Q: The target is a DUF952 domain-containing protein from Diaporthales.

Target sequence: MPAPSVLPEFVYKIVDSAPPSPLPRVFPPSDLDKQDGFIHLSTGRQVPITAGLFFASHTTLWLIKIRLAALTAEPATGNMVKWDDPPNDNDGCPHLYGNFGAVEVDSVQEFERKTGCSAGGYGQDEEWKDVFAASKWLE

Starting nanobody, numbered sequentially along the chain: QLQLVESGGGLVQAGGSLRLSCTASGSSEIMGWFRQGPGKEREFVAVINMDSGFTYYVDSVKGRFTISRDNAKNTLYLQMNSLKSEDTAVYYCAADARSIYRFDYWGKGTRVTVSS

Co-folded model of the target and the binder:
């Protein structure tokens, strides 16, 4: 899939445990990132979809908001962002070949979704898409 | 090796309905529908987490199409209502069986033609 015709200002890392505070200069990659050889990132529009698909069992997530331009601002890092096929979008998902850390990060936001059961037997948990739709921080 | 076989395509008048099926040779957590219209790039239509039931749709089909599953049969469905001529396409079933953010397995497609 191609990159968006207009590149977003920010991309996001979704994590299921609180990031170190303060953030390190090199944020530790996840097991999946290590296995794939790149860091999985999402655009703001992709976050609700990715969280719903892959983090449905989690009630708390953290988003690390990263300046896209900062990832490749220093050529000596060798960082490269490739936009690859997503399971859920017509624009590619950003894959970072390289590292990011405190220098590239704008901010970190914790998100919680409410959980509960209805009398009707269907899952009535708040969905990640709705949690993120209410956020003005997510761009 | 996961195999995906689509069925249910056909010719239908605008405003009509069709239901597509995709039978998988094994289980997959993430499955979806894509389509390719004449002279167009392949585009995303809908996706489902077969375990949790989470769904997501491209805006152009929201409210008209419903993705669903029957895990006992390893079968994915797409109910298409209120069909429009722009829905004319070959519809492909796809699976991200390794949950790696990529659809690595694809069916051969089933043709849907919507006439006015």
């Amino acid at each position: 899939m191609p990159a968006p015709s207009v590149l977003p200002e920010f991309v996001y890392k979704i994590v299921d445990s609180a990031p170190p505070s303060p953030l390190p200069r090199v944020f530790p990659p996840s097991d999946l990132d290590k296995q794939d050889g790149f860091i999985h990132l999402s655009t703001g529009r992709q976050v609700p979809i990715t969280a719903g698909l892959f983090f449905a069992s989690h009630t708390t997530l953290w988003l690390i908001k990263i300046r896209l331009a900062a990832l490749t601002a220093e050529p000596a890092t060798g960082n490269m962002v490739k936009w690859d096929d997503p399971p859920n979008d017509n624009d590619g998902c950003p894959h970072l070949y390289g590292n990011f850390g405190a220098v590239e990060v704008d901010s970190v936001q914790e998100f919680e979704r409410k959980t509960g059961c209805s009398a009707g037997g269907y899952g009535q948990d708040e969905e990640w898409k709705d949690v993120f739709a209410a956020s003005k921080w997510l761009e | 090796q996961l195999q995906l076989v689509e069925s249910g395509g056909g010719l239908v008048q605008a405003g009509g309905s069709l239901r597509l099926s995709c039978t998988a040779s094994g289980s997959s957590e993430i499955m979806g529908w894509f389509r390719q219209g004449p002279g167009k790039e392949r585009e995303f239509v809908a996706v489902i987490n077969m375990d949790s039931g989470f769904t997501y749709y491209v805006d152009s089909v929201k409210g008209r199409f419903t993705i669903s599953r029957d895990n006992a049969k390893n079968t994915l469905y797409l109910q298409m209502n209120s069909l429009k001529s722009e829905d004319t396409a070959v519809y492909y079933c796809a699976a991200d069986a390794r949950s790696i953010y990529r659809f690595d397995y694809w069916g051969k497609g089933t043709r849907v033609t919507v006439s006015s």

A: All structures and binding outcomes here are computed, not measured.

Q: How does changing the binder's Tyr56 to Met affect binding strength?

A: Predicted binding strength decreases. Tyr56 rests against the target's Ile49, but this candidate cannot be placed reliably, so its contacts are uncertain. The starting design remains the reference.

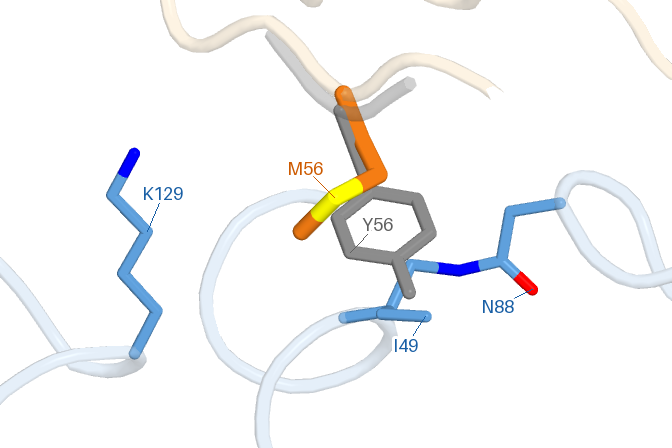
Tyr56 to Met, with the old side chain gray, the new one orange, and target Ile49, Asn88 and Lys129 blue. These views use one predicted model apiece and draw its polar contacts as dashes; the text follows the consensus of the predictions, so the two can differ.

Q: Is Ser99 to Glu likely to gain or lose affinity?

A: Likely to gain a great deal, and this candidate becomes the reference. Serine has no stable contact, whereas glutamate hydrogen-bonds to the target's His40 and His95 and lies against Cys93 as the binder repositions. Those bonds probably outweigh repulsion from the target's nearby Asp85.

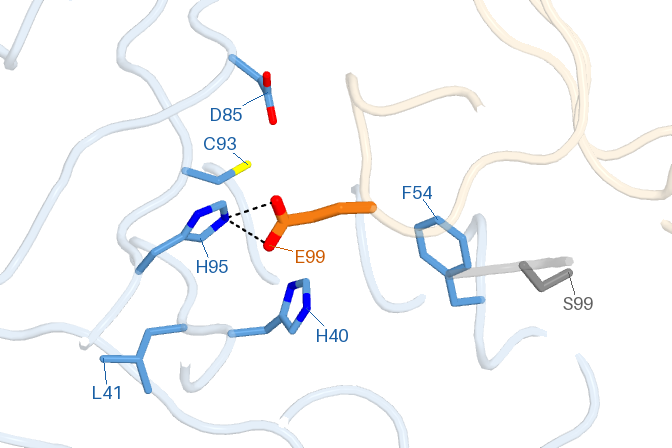
Ser99 to Glu near target His40, Asp85, Cys93 and His95, with the old binder overlaid on the new pose.

Q: What's the likely effect of Tyr101 to His?

A: Likely a loss in binding. Tyrosine lies along Asp85, Pro87 and Cys93 in a target loop, while histidine meets only Pro86. The smaller ring seems to cover this loop less well.

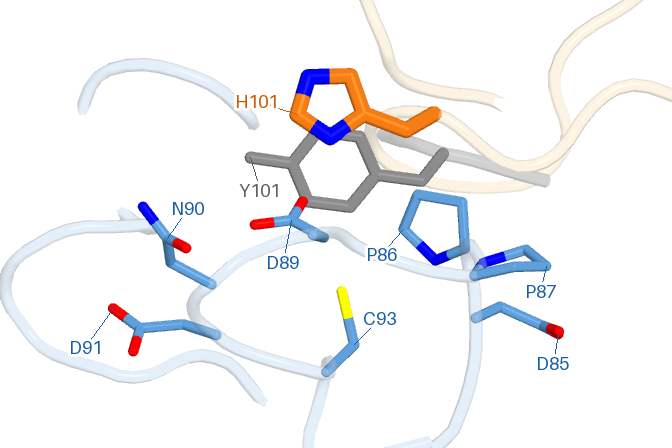
Tyr101 to His beside target Asp85, Pro86, Pro87 and Cys93.

Q: Suppose I claim that Ile30 to Val binds better than the reference. Do you agree?

A: Agreed, it is predicted to bind better, and Val30 is carried forward. Both side chains touch the target's Leu53 and Phe54. The smaller one may fit that hydrophobic patch more comfortably, though the contacts show no difference.

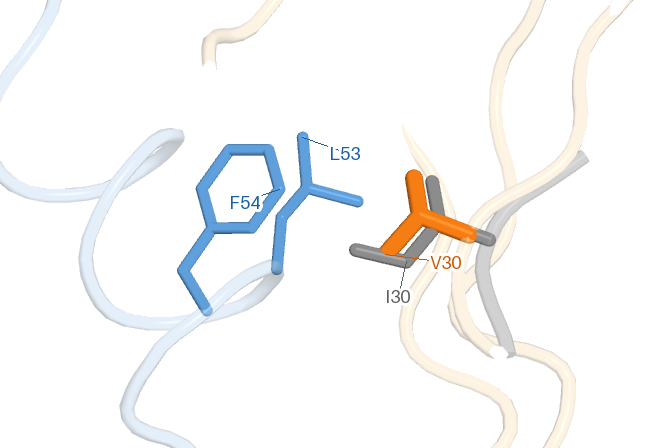
Ile30 to Val beside target Leu53 and Phe54.

Q: Tyr56 to Thr would impair recognition of the target. True?

A: True, modelled recognition is severely impaired. Threonine still meets the target's Ile49 but loses the hydrogen bond tyrosine makes to Asn90, presumably because its hydroxyl cannot reach as far. A new salt bridge from binder Arg102 to target Asp36 does not appear to compensate.

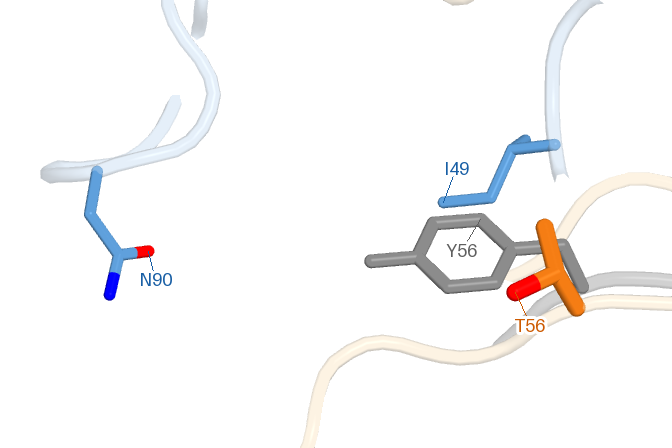
Tyr56 to Thr with target Ile49 and Asn90.

Q: How would you rate Tyr101 to Phe: helps, hurts, or neutral?

A: It hurts predicted binding badly. The ring stays against the target's Pro87 and trades Cys93 for Pro86, but the hydrogen bond to Asn90 disappears. Since only a hydroxyl is removed, that group may help seat the ring on this loop.

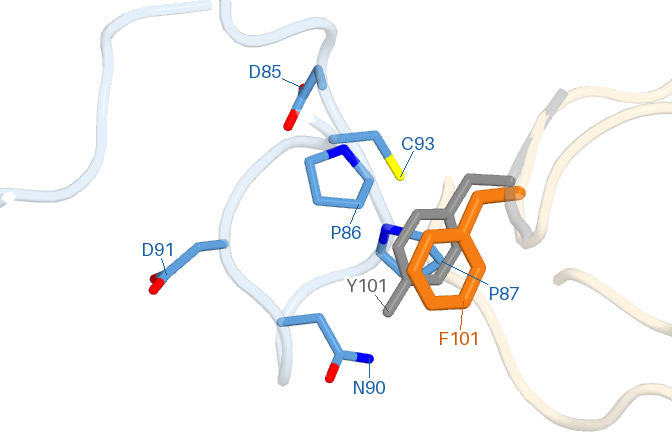
Tyr101 to Phe near target Pro86, Pro87, Asn90 and Cys93.

Q: What impact does Asp51 to Asn have on binding strength?

A: Computed binding strength is essentially unaffected, so the reference keeps Asp51. Neither residue engages the target consistently, which may be why the charge matters little. Elsewhere, binder Ile100 picks up a contact with target Cys93.

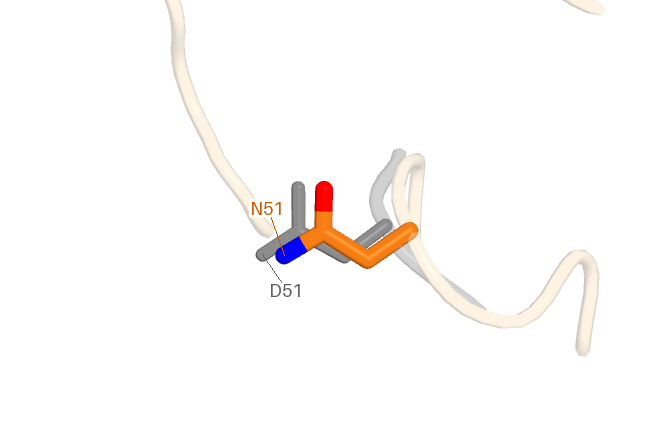
Asp51 to Asn, with no target residue near enough to draw.

Q: Would you expect Glu99 to Tyr to gain or lose affinity?

A: I would expect a large loss. Tyrosine sits against the target's His40 and Thr50 and hydrogen-bonds to Ser42, but gives up glutamate's bonds to His40 and His95. A bulky, neutral ring seems a poor replacement for a carboxylate between these histidines.

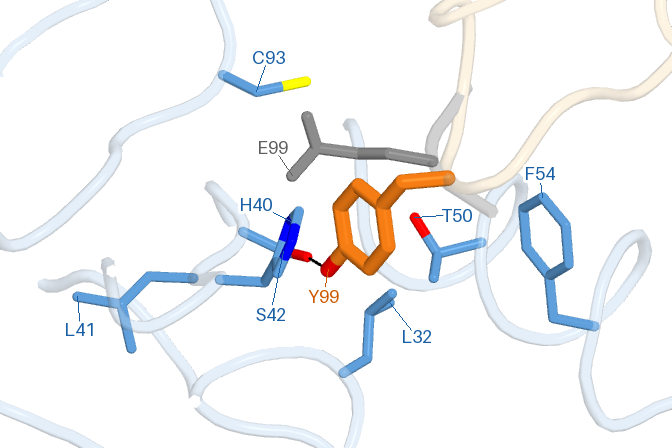
Glu99 to Tyr among target His40, Ser42, Thr50 and Cys93.

Q: What is Phe103 to Tyr likely to do?

A: Likely improve binding, making this candidate the reference. Neither ring holds a steady contact with the target, so any explanation is indirect. Binder Glu41, Ile100 and Tyr101 gain contacts with target Pro87, Cys93 and Asp85, respectively, while Ile100 leaves target Leu53.

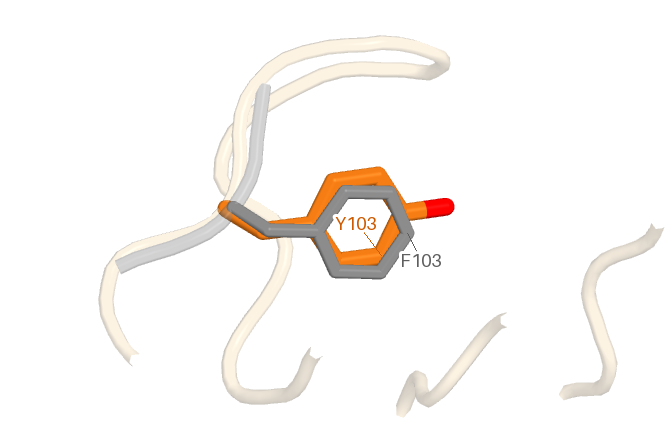
Phe103 to Tyr, with no target residue close enough to show.

Q: Glu99 to Asn makes a better binder than the reference. Agree or disagree?

A: Disagree; it is predicted to bind far worse. The binder shifts, and asparagine touches the target's Leu32 instead of bonding to His40 and His95. Although polar, it is shorter and uncharged, and probably cannot bridge the histidines as glutamate does.

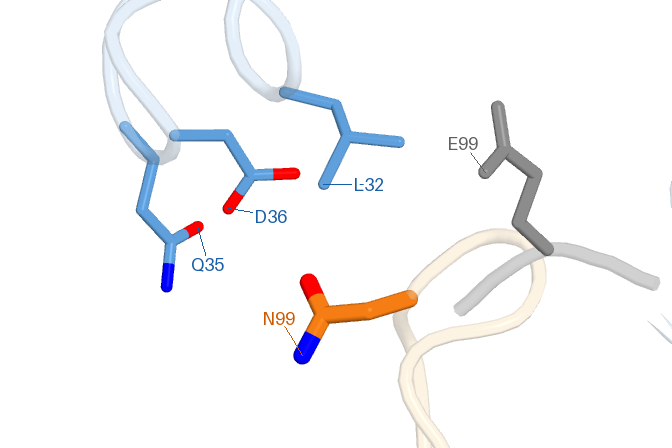
Glu99 to Asn near target Leu32, Gln35 and Asp36, with the old binder superimposed on the new pose.

Q: Is it true that Glu99 to Arg would impair recognition?

A: True, predicted recognition suffers greatly. The pose changes, the bonds to the target's histidines vanish, and arginine merely grazes target Leu32 and Phe54. A positive charge might look attractive near the target's Asp85, but keeping the histidine bonds appears to matter more.

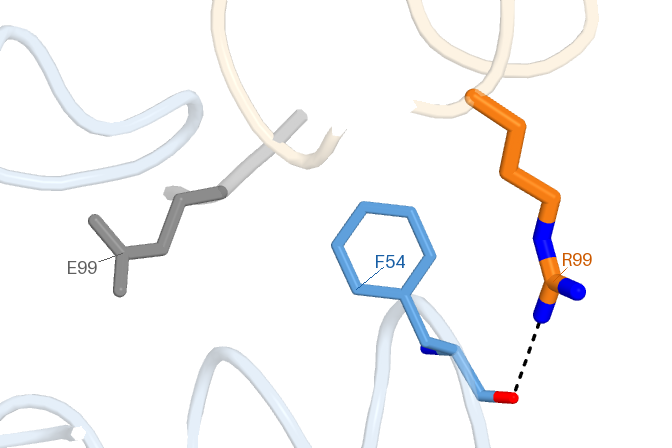
Glu99 to Arg near target Phe54, with the old binder overlaid on the new pose.

Q: Does Ile100 to Leu help, hurt, or make no difference?

A: It hurts in the prediction. Isoleucine nestles against the target's Gln46, Ile49 and Cys93, whereas leucine retains only Ile49. Binder Arg102 also loses its hold on target Asp84 and His95, suggesting that moving the side chain's branch point disturbs the neighbouring stretch of binder loop.

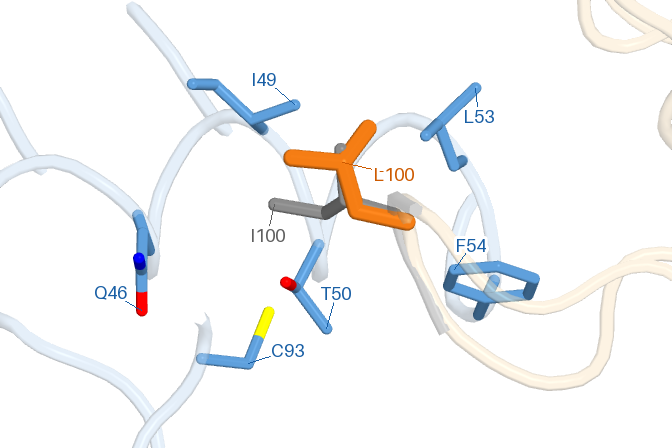
Ile100 to Leu beside target Gln46, Ile49 and Cys93.

Q: What happens to binding strength with Tyr56 to Asn?

A: Predicted strength falls sharply. In the reference, tyrosine leans on the target's Ile49 and hydrogen-bonds to Arg45 and Asn90. Asparagine keeps Ile49 but bonds to the backbone of target Asn88 instead, and the binder moves. It probably lacks the length to span tyrosine's partners.

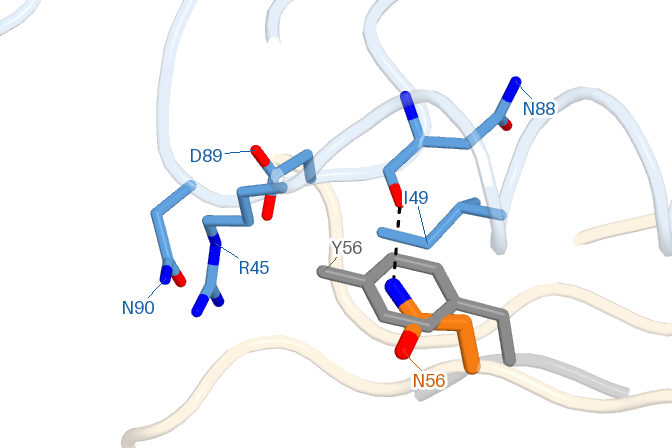
Tyr56 to Asn with target Arg45, Ile49, Asn88 and Asn90.

Q: Is the Arg102 to Tyr candidate likely to gain or lose affinity?

A: Likely to lose a lot. Arginine forms salt bridges with the target's Asp84 and Asp85, bonds to the Asp84 backbone, and rests on Phe38 and His95. Tyrosine only brushes target Pro86, and has no positive charge to offer this acidic patch.

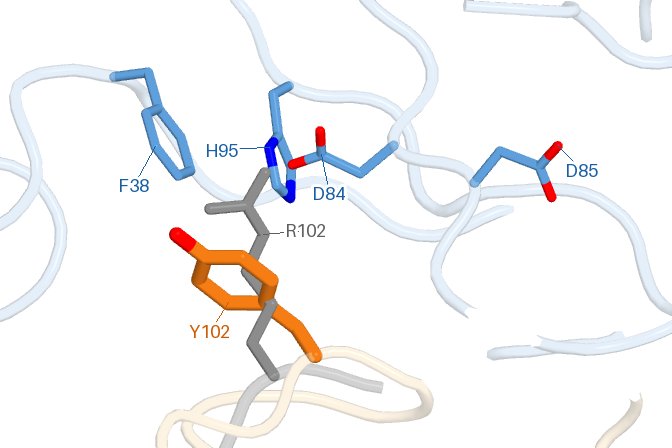
Arg102 to Tyr near target Phe38, Asp84, Asp85 and His95.

Q: What's the likely effect of Arg102 to Leu?

A: Likely a heavy loss in binding. The salt bridges go, the pose shifts, and leucine makes only glancing contact with the target's Asp36 and Asp85. Hydrophobic bulk apparently cannot replace arginine's reach and charge.

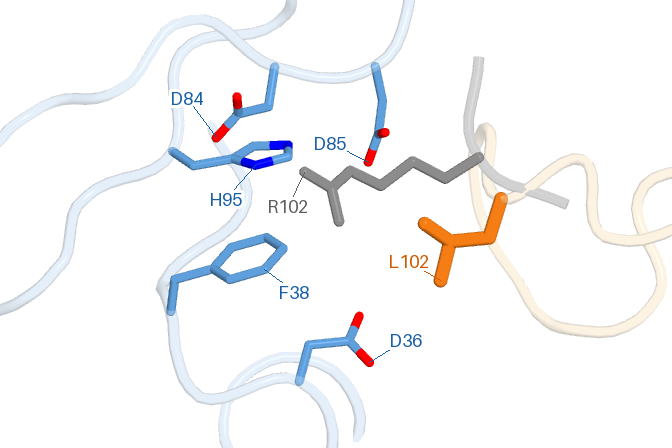
Arg102 to Leu near target Asp36, Phe38, Asp84 and Asp85.

Q: Tyr101 to His, made on the current reference, gives a better binder. Do you agree?

A: No; modelled binding is far worse. Tyrosine here contacts the target's Asp85, Gly92 and Cys93, while histidine again reaches only Pro86. Binder Ile100 also loses target Cys93, and binder Arg102 loses target Asp84, so the tyrosine may help position its neighbours.

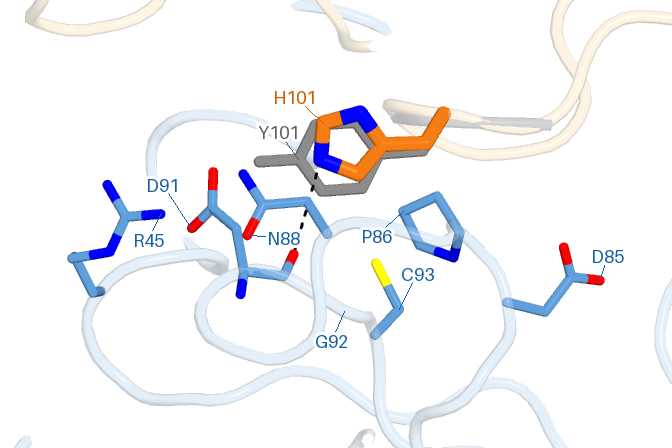
Tyr101 to His beside target Asp85, Pro86, Gly92 and Cys93.

Q: Which candidate ranks best overall?

A: The one combining Ile30 to Val, Ser99 to Glu and Phe103 to Tyr. It is predicted to bind far better than the start, and its interface is modelled with confidence.

Its sequence: QLQLVESGGGLVQAGGSLRLSCTASGSSEVMGWFRQGPGKEREFVAVINMDSGFTYYVDSVKGRFTISRDNAKNTLYLQMNSLKSEDTAVYYCAADAREIYRYDYWGKGTRVTVSS

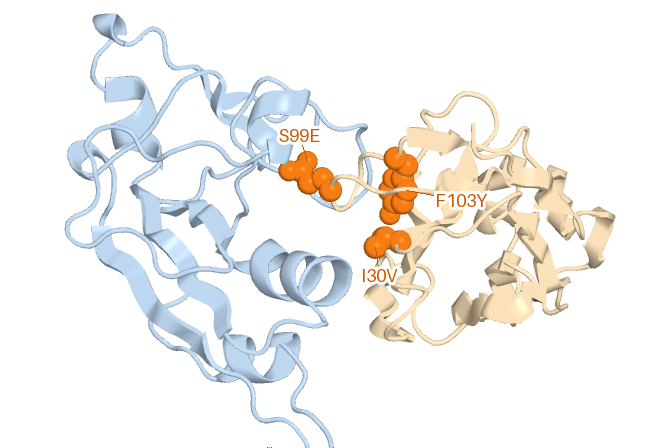
The whole final complex, with the target pale blue, the binder pale orange, and side chains that differ from the start as orange spheres.

Q: What does this target want from a binder?

A: The predictions favor an interface built around binder residues 99 to 102. Glu99 offers a carboxylate to the target's His40 and His95, and Ile100 fits a beta-branched hydrophobic side chain against target Gln46, Ile49 and Cys93. Tyr101 lays a hydroxyl-bearing ring along the target loop, while Arg102 extends a positive charge to target Asp84 and Asp85.

Beyond that stretch, they favor tyrosine at binder position 56, reaching target Arg45, Ile49 and Asn90, and a compact valine at 30 against target Leu53 and Phe54. Tyrosine is preferred to phenylalanine at 103, though no direct contact explains it.

They argue against smaller side chains at 56 or 101, removing or reversing the charge at 99, and removing it at 102. Even conservative substitutions, such as Ile100 to Leu and Tyr101 to Phe, are expected to weaken binding.